# Designing a minibinder against a UbiD family decarboxylase

The target is a UbiD family decarboxylase from Alphaproteobacteria, possibly just one domain of it.

Target sequence: MPPEACSYRIAVLSIAKRYAGQARRVMLGLWSLLPQFTYTKLLIVVDEDINVRSWDDVMWAVATRSDPSRDLVAINDTPIDYLDFASPKSGLGGKLGIDATTKIAPEVDREWGQVLAMDPAVAARVDEIWGRLGLDVNHLKGTA

Starting binder sequence: GITLTKEEVKELAKKEVGIDEDKIKDPEVVEVYLPDAPNGNERIVILFFKDDDDDDGLKAIFIFFDDDDEVVDVVVV

This is the structural model for those sequences.
Amino acid sequence: MPPEACSYRIAVLSIAKRYAGQARRVMLGLWSLLPQFTYTKLLIVVDEDINVRSWDDVMWAVATRSDPSRDLVAINDTPIDYLDFASPKSGLGGKLGIDATTKIAPEVDREWGQVLAMDPAVAARVDEIWGRLGLDVNHLKGTA
Amino acid sequence: GITLTKEEVKELAKKEVGIDEDKIKDPEVVEVYLPDAPNGNERIVILFFKDDDDDDGLKAIFIFFDDDDEVVDVVVV
């Protein structure tokens, strides 16, 4: 299909992260090899466990899985839609990629990927406390 | 939402464009959400692969879905 007059200015990409540098490879592939994305100025790459249809989930991935000092690709003077009036020049502008995927060595030199799970003893204690609060709340609702 | 496995994407590629499944080497699936897309083209699934017939070029198949998650176009690059 030839390129259409279609303005895909933002894309959220979900990948099965398997190797270091994969997100950057995918960004470069979309921007350079795929005419449908010629004018896409913002790419956000997330893992397959992220719901790409939910901005809350996407931004959670950006907040927790990306660092601006490591995970940004910024490219000036790239083709941008003539109708994109935010661009600094007609037909030319910047592109930004955010790698919000899980990091695999050597992308990170500290321990990664620990899902912070509540200690089972702490979880049981929290449930006990909430049970007491629930009884108090139910009592108040019954007297109202 | 529509989520396709590698095998489902390969089967669609075979069905829609006639690519021999044996020629799809090292497939990599990318799901693309387009939050600012015009109505009816909010989702694309892309299959990246290397053609096993000694084509040195990276190949990509784009599968476009409508609001009802029906395939409305398939493009080979």

All structures and binding effects here are computed predictions, not experimental measurements.

## Glu28→Pro + Asp36→Leu + Phe62→Tyr

The binder's Glu28 hydrogen-bonds to target Gln22 and forms a salt bridge with Arg25. Its Asp36 hydrogen-bonds to the backbone of target Arg9 and Ile10, and its Phe62 rests on target Leu34. How should this variant rank against the starting design?

Below it in predicted binding, with no reliable bound structure. Proline and leucine cannot make those side-chain hydrogen bonds, a plausible cost, but no single replacement can be blamed.

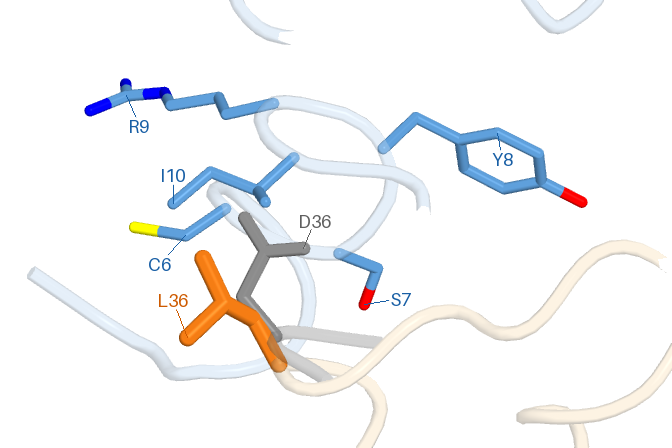
Asp36→Leu beside target Tyr8, Arg9 and Ile10, with the old side chain gray, the new one orange and target residues blue. Dashes in these pictures mark polar contacts in a single prediction; a bond that most other predictions lack is treated as absent in the text.

## Ile2→Glu + Glu31→Val + Val32→Leu

The binder's Ile2 grazes target Arg53. On its first strand, Glu31 pairs backbone to backbone with target Ser14, and Val32 packs against target Leu13 and Phe37. What happens to binding?

Predicted binding drops sharply, and the binder's placement becomes uncertain. Leucine may fit poorly where the shorter valine sat, though the other replacements could contribute.

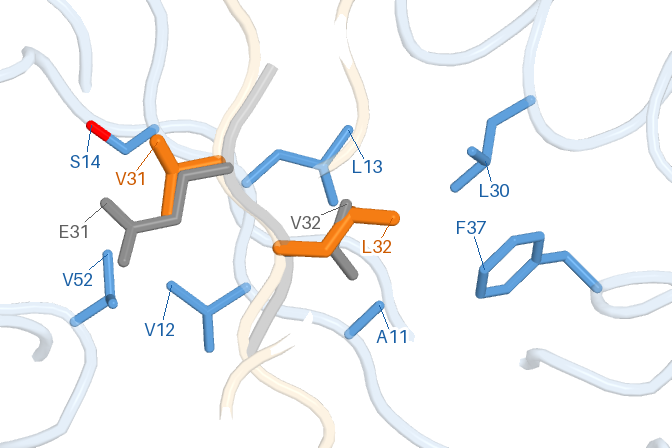
Val32→Leu and Glu31→Val near target Leu13, Ser14 and Phe37.

## Glu31→Asn

Here only the binder's Glu31, the backbone partner of target Ser14, changes. Is affinity likely to be gained or lost?

Probably neither: predicted affinity holds, and the starting design stays. Asn31 makes the same backbone hydrogen bond, which suggests that the side chain matters little here.

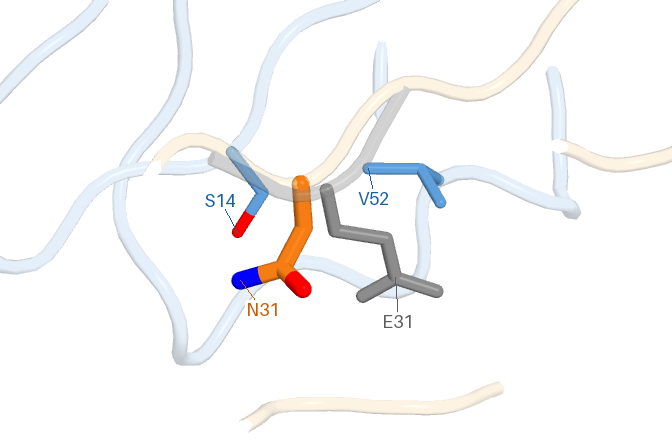
Glu31→Asn with target Ser14 and Val52.

## Val30→Gly

The binder's Val30 nestles on its first strand against target Leu13, Ile15 and Val26. Where does a glycine version rank?

Below the best design so far in predicted binding, without a dependable pose. Removing the side chain probably leaves this hydrophobic patch unfilled and loosens the strand.

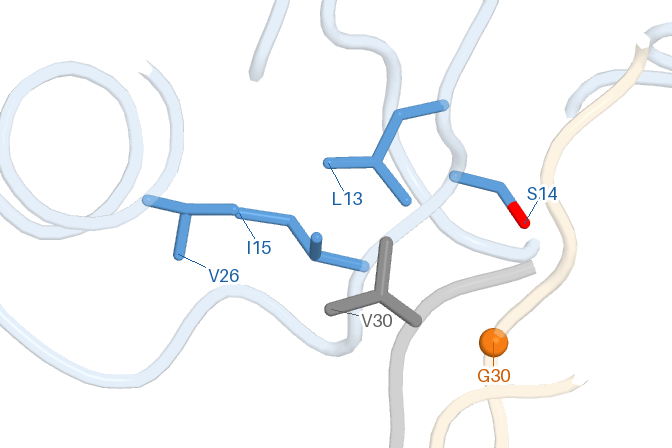
Val30→Gly among target Leu13, Ile15 and Val26.

## Tyr33→Leu + Leu58→Arg + Ala60→Leu

The binder's Tyr33 pairs with the backbone of target Val12 and lies against Val52 and Arg53. Its Leu58 and Ala60 make no lasting target contact. How does binding respond?

It is predicted to fall steeply, and no convincing complex emerges. Losing the aromatic ring is one suspect, but the larger residues at 58 and 60 might also disturb the binder's fold.

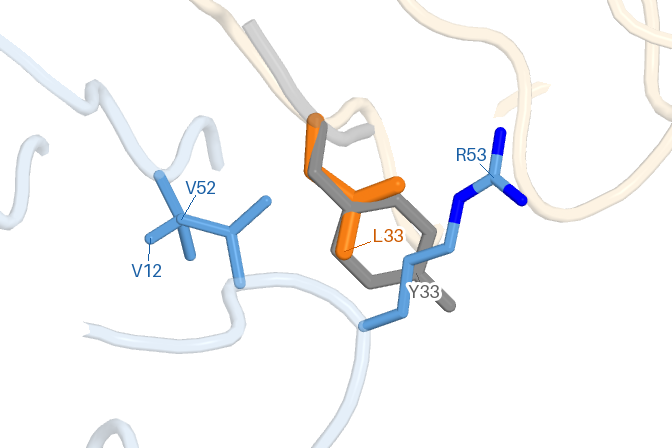
Tyr33→Leu beside target Val12, Val52 and Arg53.

## Pro35→Phe

The binder's Pro35, in the loop after the first strand, packs against target Ile10 and Trp55. Does phenylalanine gain or lose affinity?

It is expected to lose affinity, and the bound position is unresolved. Proline probably offers a compact fit and a constrained backbone that a large aromatic residue cannot reproduce.

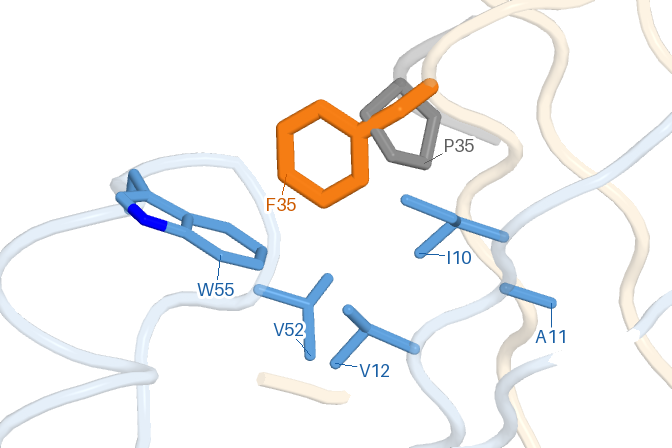
Pro35→Phe near target Ile10 and Trp55.

## Glu28→Leu

The binder's Glu28 reaches target Gln22 and Arg25, both on a helix. How does leucine compare?

It ranks lower in predicted binding. Leu28 only brushes target Gln22 and Val26, and the binder's Asp36 also loses its hydrogen bond to the backbone of target Ile10. A hydrocarbon side chain seems a poor substitute for a carboxylate among these polar neighbors.

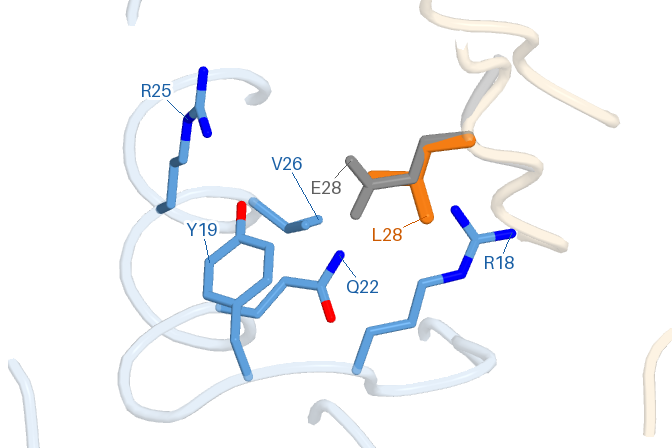
Glu28→Leu with target Gln22, Arg25 and Val26.

## Glu31→Phe + Pro35→Ala + Phe64→Tyr

The binder's Glu31 pairs with target Ser14, its Pro35 sits on target Ile10 and Trp55, and its Phe64 lightly touches target Tyr8 and Gln36. What becomes of binding?

Modelled binding decreases, with no trustworthy pose. Losing proline is a reasonable suspect, given the earlier result at 35, but this trial does not isolate it.

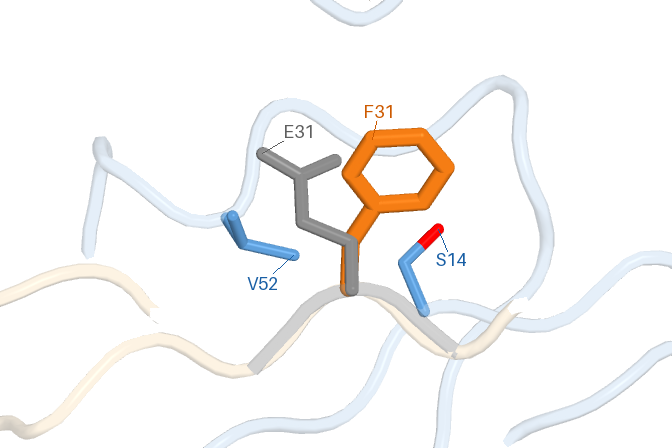
Glu31→Phe next to target Ser14 and Val52.

## Glu31→Phe + Asp73→Asn + Val75→Ile

The binder's Glu31, opposite target Ser14, now changes alongside Asp73 and Val75, fourth-strand residues with no stable target contact. Is a gain or a loss more likely?

Neither: computed affinity is about the same, so the starting design stays. Phe31 keeps the backbone bond, and Ile75 reaches target Leu34. The binder's Glu42 gains a hydrogen bond to target Tyr8, and its Phe48 meets target Leu33, without a net benefit. Phenylalanine appears tolerable at 31, pointing suspicion in the previous trial toward positions 35 and 64.

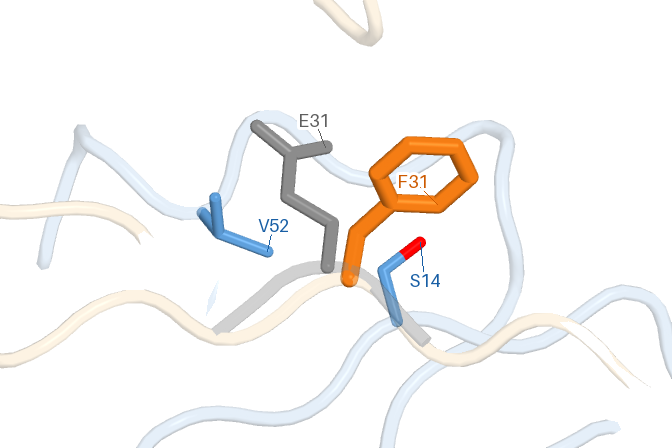
Glu31→Phe alongside target Ser14 and Val52.

## Val30→Leu

The binder's Val30 contacts target Leu13, Ile15 and Val26. Where does a larger hydrophobic residue place the design?

Far below the best design so far in predicted binding, with no credible docking. Since glycine also loses ground, the site seems to select for valine's size and strand-favoring branched shape.

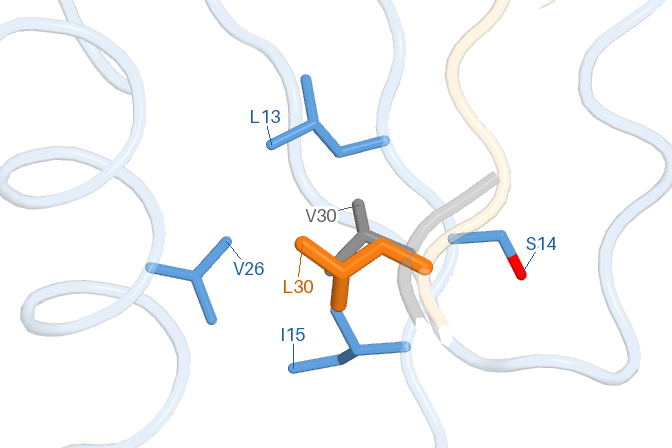
Val30→Leu among target Leu13, Ile15 and Val26.

## Phe48→Ile

The binder's Phe48, on its second strand, has no consistent contact with the target. What does isoleucine do to binding?

Predicted binding weakens, and the pose becomes uncertain. Direct contacts do not explain this; the ring may support the binder's own packing.

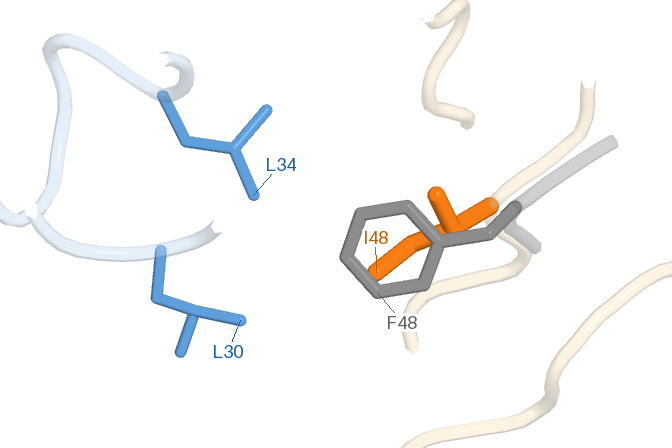
Phe48→Ile with target Leu30 and Leu34.

## Pro38→Asn

The binder's Pro38 lies in the loop after the first strand and has no steady hold on the target. Will asparagine gain or lose affinity?

It is predicted to gain a great deal, and this becomes the best design so far. Asn38 only skims target Ala5 and Cys6, too little to explain the size of the change. Releasing proline's backbone constraint may let the loop settle better against the target.

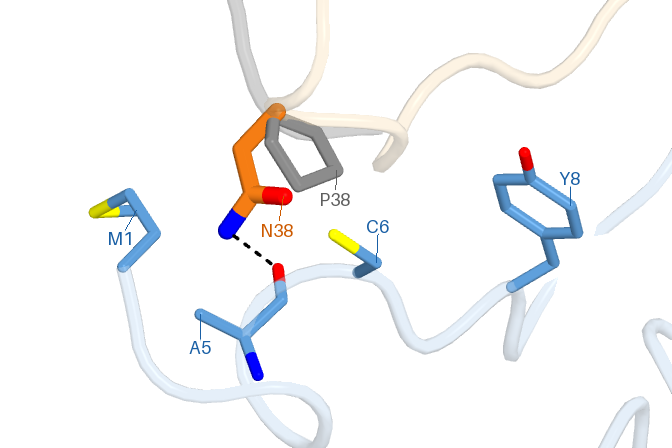
Pro38→Asn near target Ala5, Cys6 and Tyr8.

## Asn41→Thr

With Asn38 carried forward, the binder's Asn41 makes glancing contact with target Tyr8. How does threonine rank?

Below the best design so far in predicted binding. Thr41 touches Tyr8 just as lightly, so the contacts offer no explanation. Asparagine may better suit the loop's backbone shape.

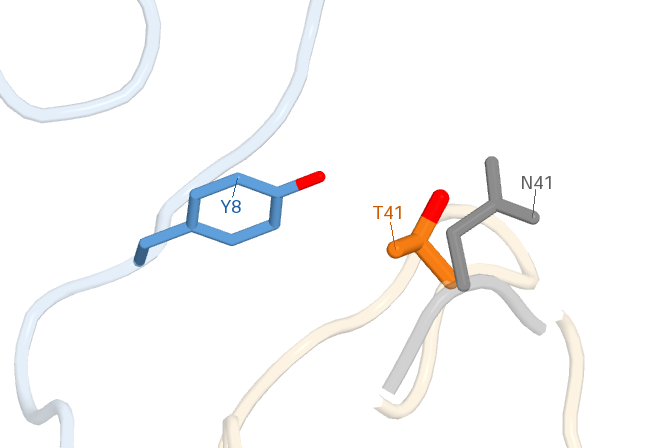
Asn41→Thr beside target Tyr8.

## Leu34→Lys + Asn38→Met + Leu58→Tyr

In the best design so far, the binder's Leu34 packs against target Tyr8 and Ala11. Its Asn38 skims target Ala5 and Cys6, and its Leu58 grazes target Arg25. Which way does binding move?

Sharply down, in the prediction. Lys34 keeps target Tyr8 but loses Ala11, while Met38 meets target Ser7 and Tyr58 meets target Arg25. Other contacts form, including a salt bridge from binder Glu28 to Arg25, but binder Asp36 and Ala37 lose their packing against Tyr8. A charge at hydrophobic position 34 could be costly, as could giving up Asn38.

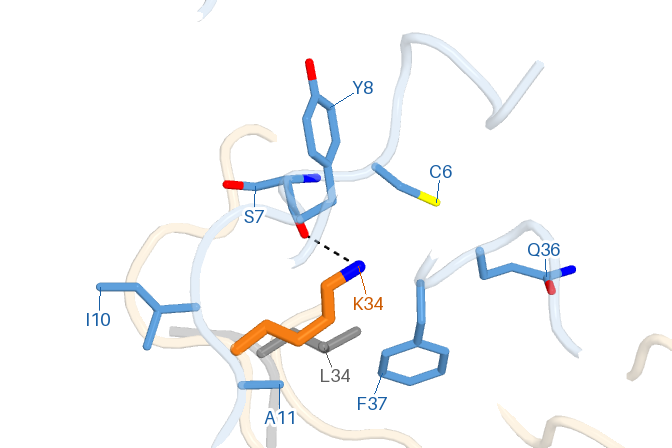
Leu34→Lys near target Tyr8, Ala11 and Phe37.

## Gly1→Ile

The binder's Gly1 makes a backbone hydrogen bond with target Ile50. Does adding a side chain gain or lose affinity?

A large loss is predicted. Ile1 rests on target Asn51 in place of that bond, and binder Ile2 comes away from target Ile15 and Ala16. Binder Glu28 switches its salt bridge from target Arg18 to Arg25. The added bulk probably keeps the chain's start from tucking in.

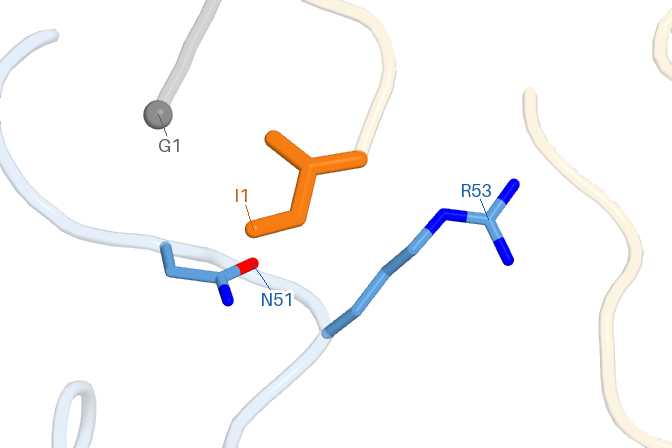
Gly1→Ile with target Asn51 and Arg53, the old binder laid onto the new pose.

## Asp26→Leu + Pro35→Gln + Arg43→Lys

The binder's Asp26 and Arg43 lightly touch target Arg18 and Arg53, respectively, while its Pro35 packs against target Ile10 and Trp55. Where does this combination rank?

Far below the best design so far in predicted binding, with no well-defined complex. Every variant lacking Pro35 fares worse, consistent with a need for its compact ring, though the other replacements may share responsibility here.

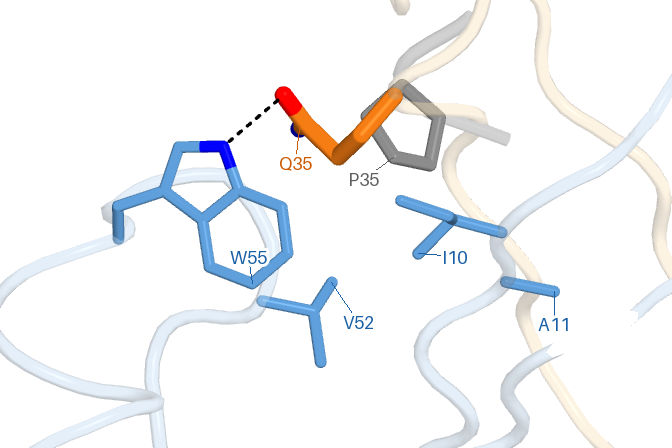
Pro35→Gln near target Ile10 and Trp55.

## Asn39→Asp + Glu42→Asp + Val75→Ile

In the best design so far, the binder's Asn39 hydrogen-bonds to target Tyr8, its Glu42 forms a salt bridge with target Arg53, and its Val75 contacts target Leu34. What happens to binding?

Predicted binding increases, and all three replacements are carried forward. Each preserves its predecessor's contact, and Asp39 also packs against Tyr8. Binder Asn38 now lies against target Cys6 and Ser7 and hydrogen-bonds to Ser7's backbone, although binder Asp36 loses its packing against Tyr8. A better-seated loop is a plausible reason, but no single replacement can take the credit.

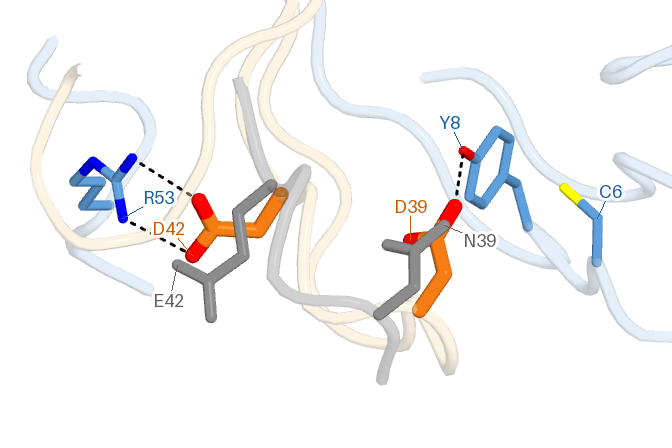
Asn39→Asp and Glu42→Asp with target Cys6, Tyr8 and Arg53.

## The best design overall

The best design carries Pro38→Asn + Asn39→Asp + Glu42→Asp + Val75→Ile. It is predicted to bind far better than the starting design, with a confidently modelled interface.

Its sequence: GITLTKEEVKELAKKEVGIDEDKIKDPEVVEVYLPDANDGNDRIVILFFKDDDDDDGLKAIFIFFDDDDEVVDVIVV

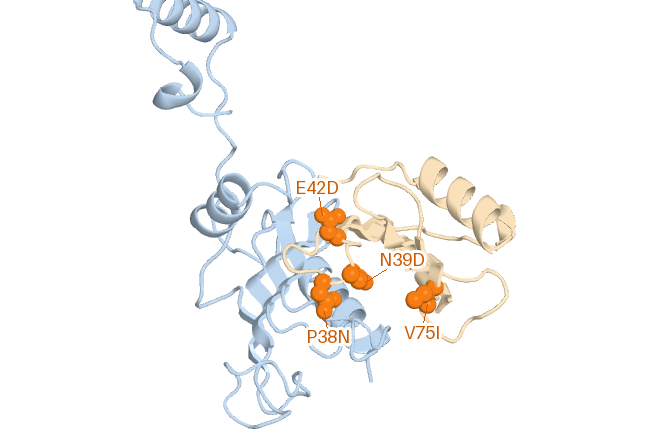
The whole final complex, with the target pale blue, the binder pale orange and side chains that differ from the start as orange spheres.

## What does this target want from a binder?

The predictions favor a binder strand paired with the target's strand at Val12 and Ser14. Binder position 31 contributes its backbone and tolerates varied side chains, whereas position 30 needs valine's fit against target Leu13, Ile15 and Val26. Hydrophobic Val32, Tyr33 and Leu34 also carry the interface, although they are changed only in combinations.

In the following loop, the predictions favor Pro35 against target Ile10 and Trp55, then small polar residues at 36, 38 and 39 that hydrogen-bond to the target stretch from Ala5 to Ile10. Asparagine in place of proline at 38 is the clearest predicted gain. Acidic side chains at binder positions 28 and 42 complement target Arg18 and Arg53. Binder Phe48, Phe62, Phe64, Ile75 and Val77 cover the hydrophobic patch around target Leu33 and Leu34.

The predictions argue against bulk at binder positions 1 and 35, glycine or leucine at 30, leucine at 28, threonine at 41 and isoleucine at 48. Those last two suggest that even residues making little direct contact can matter, perhaps by holding the binder in shape.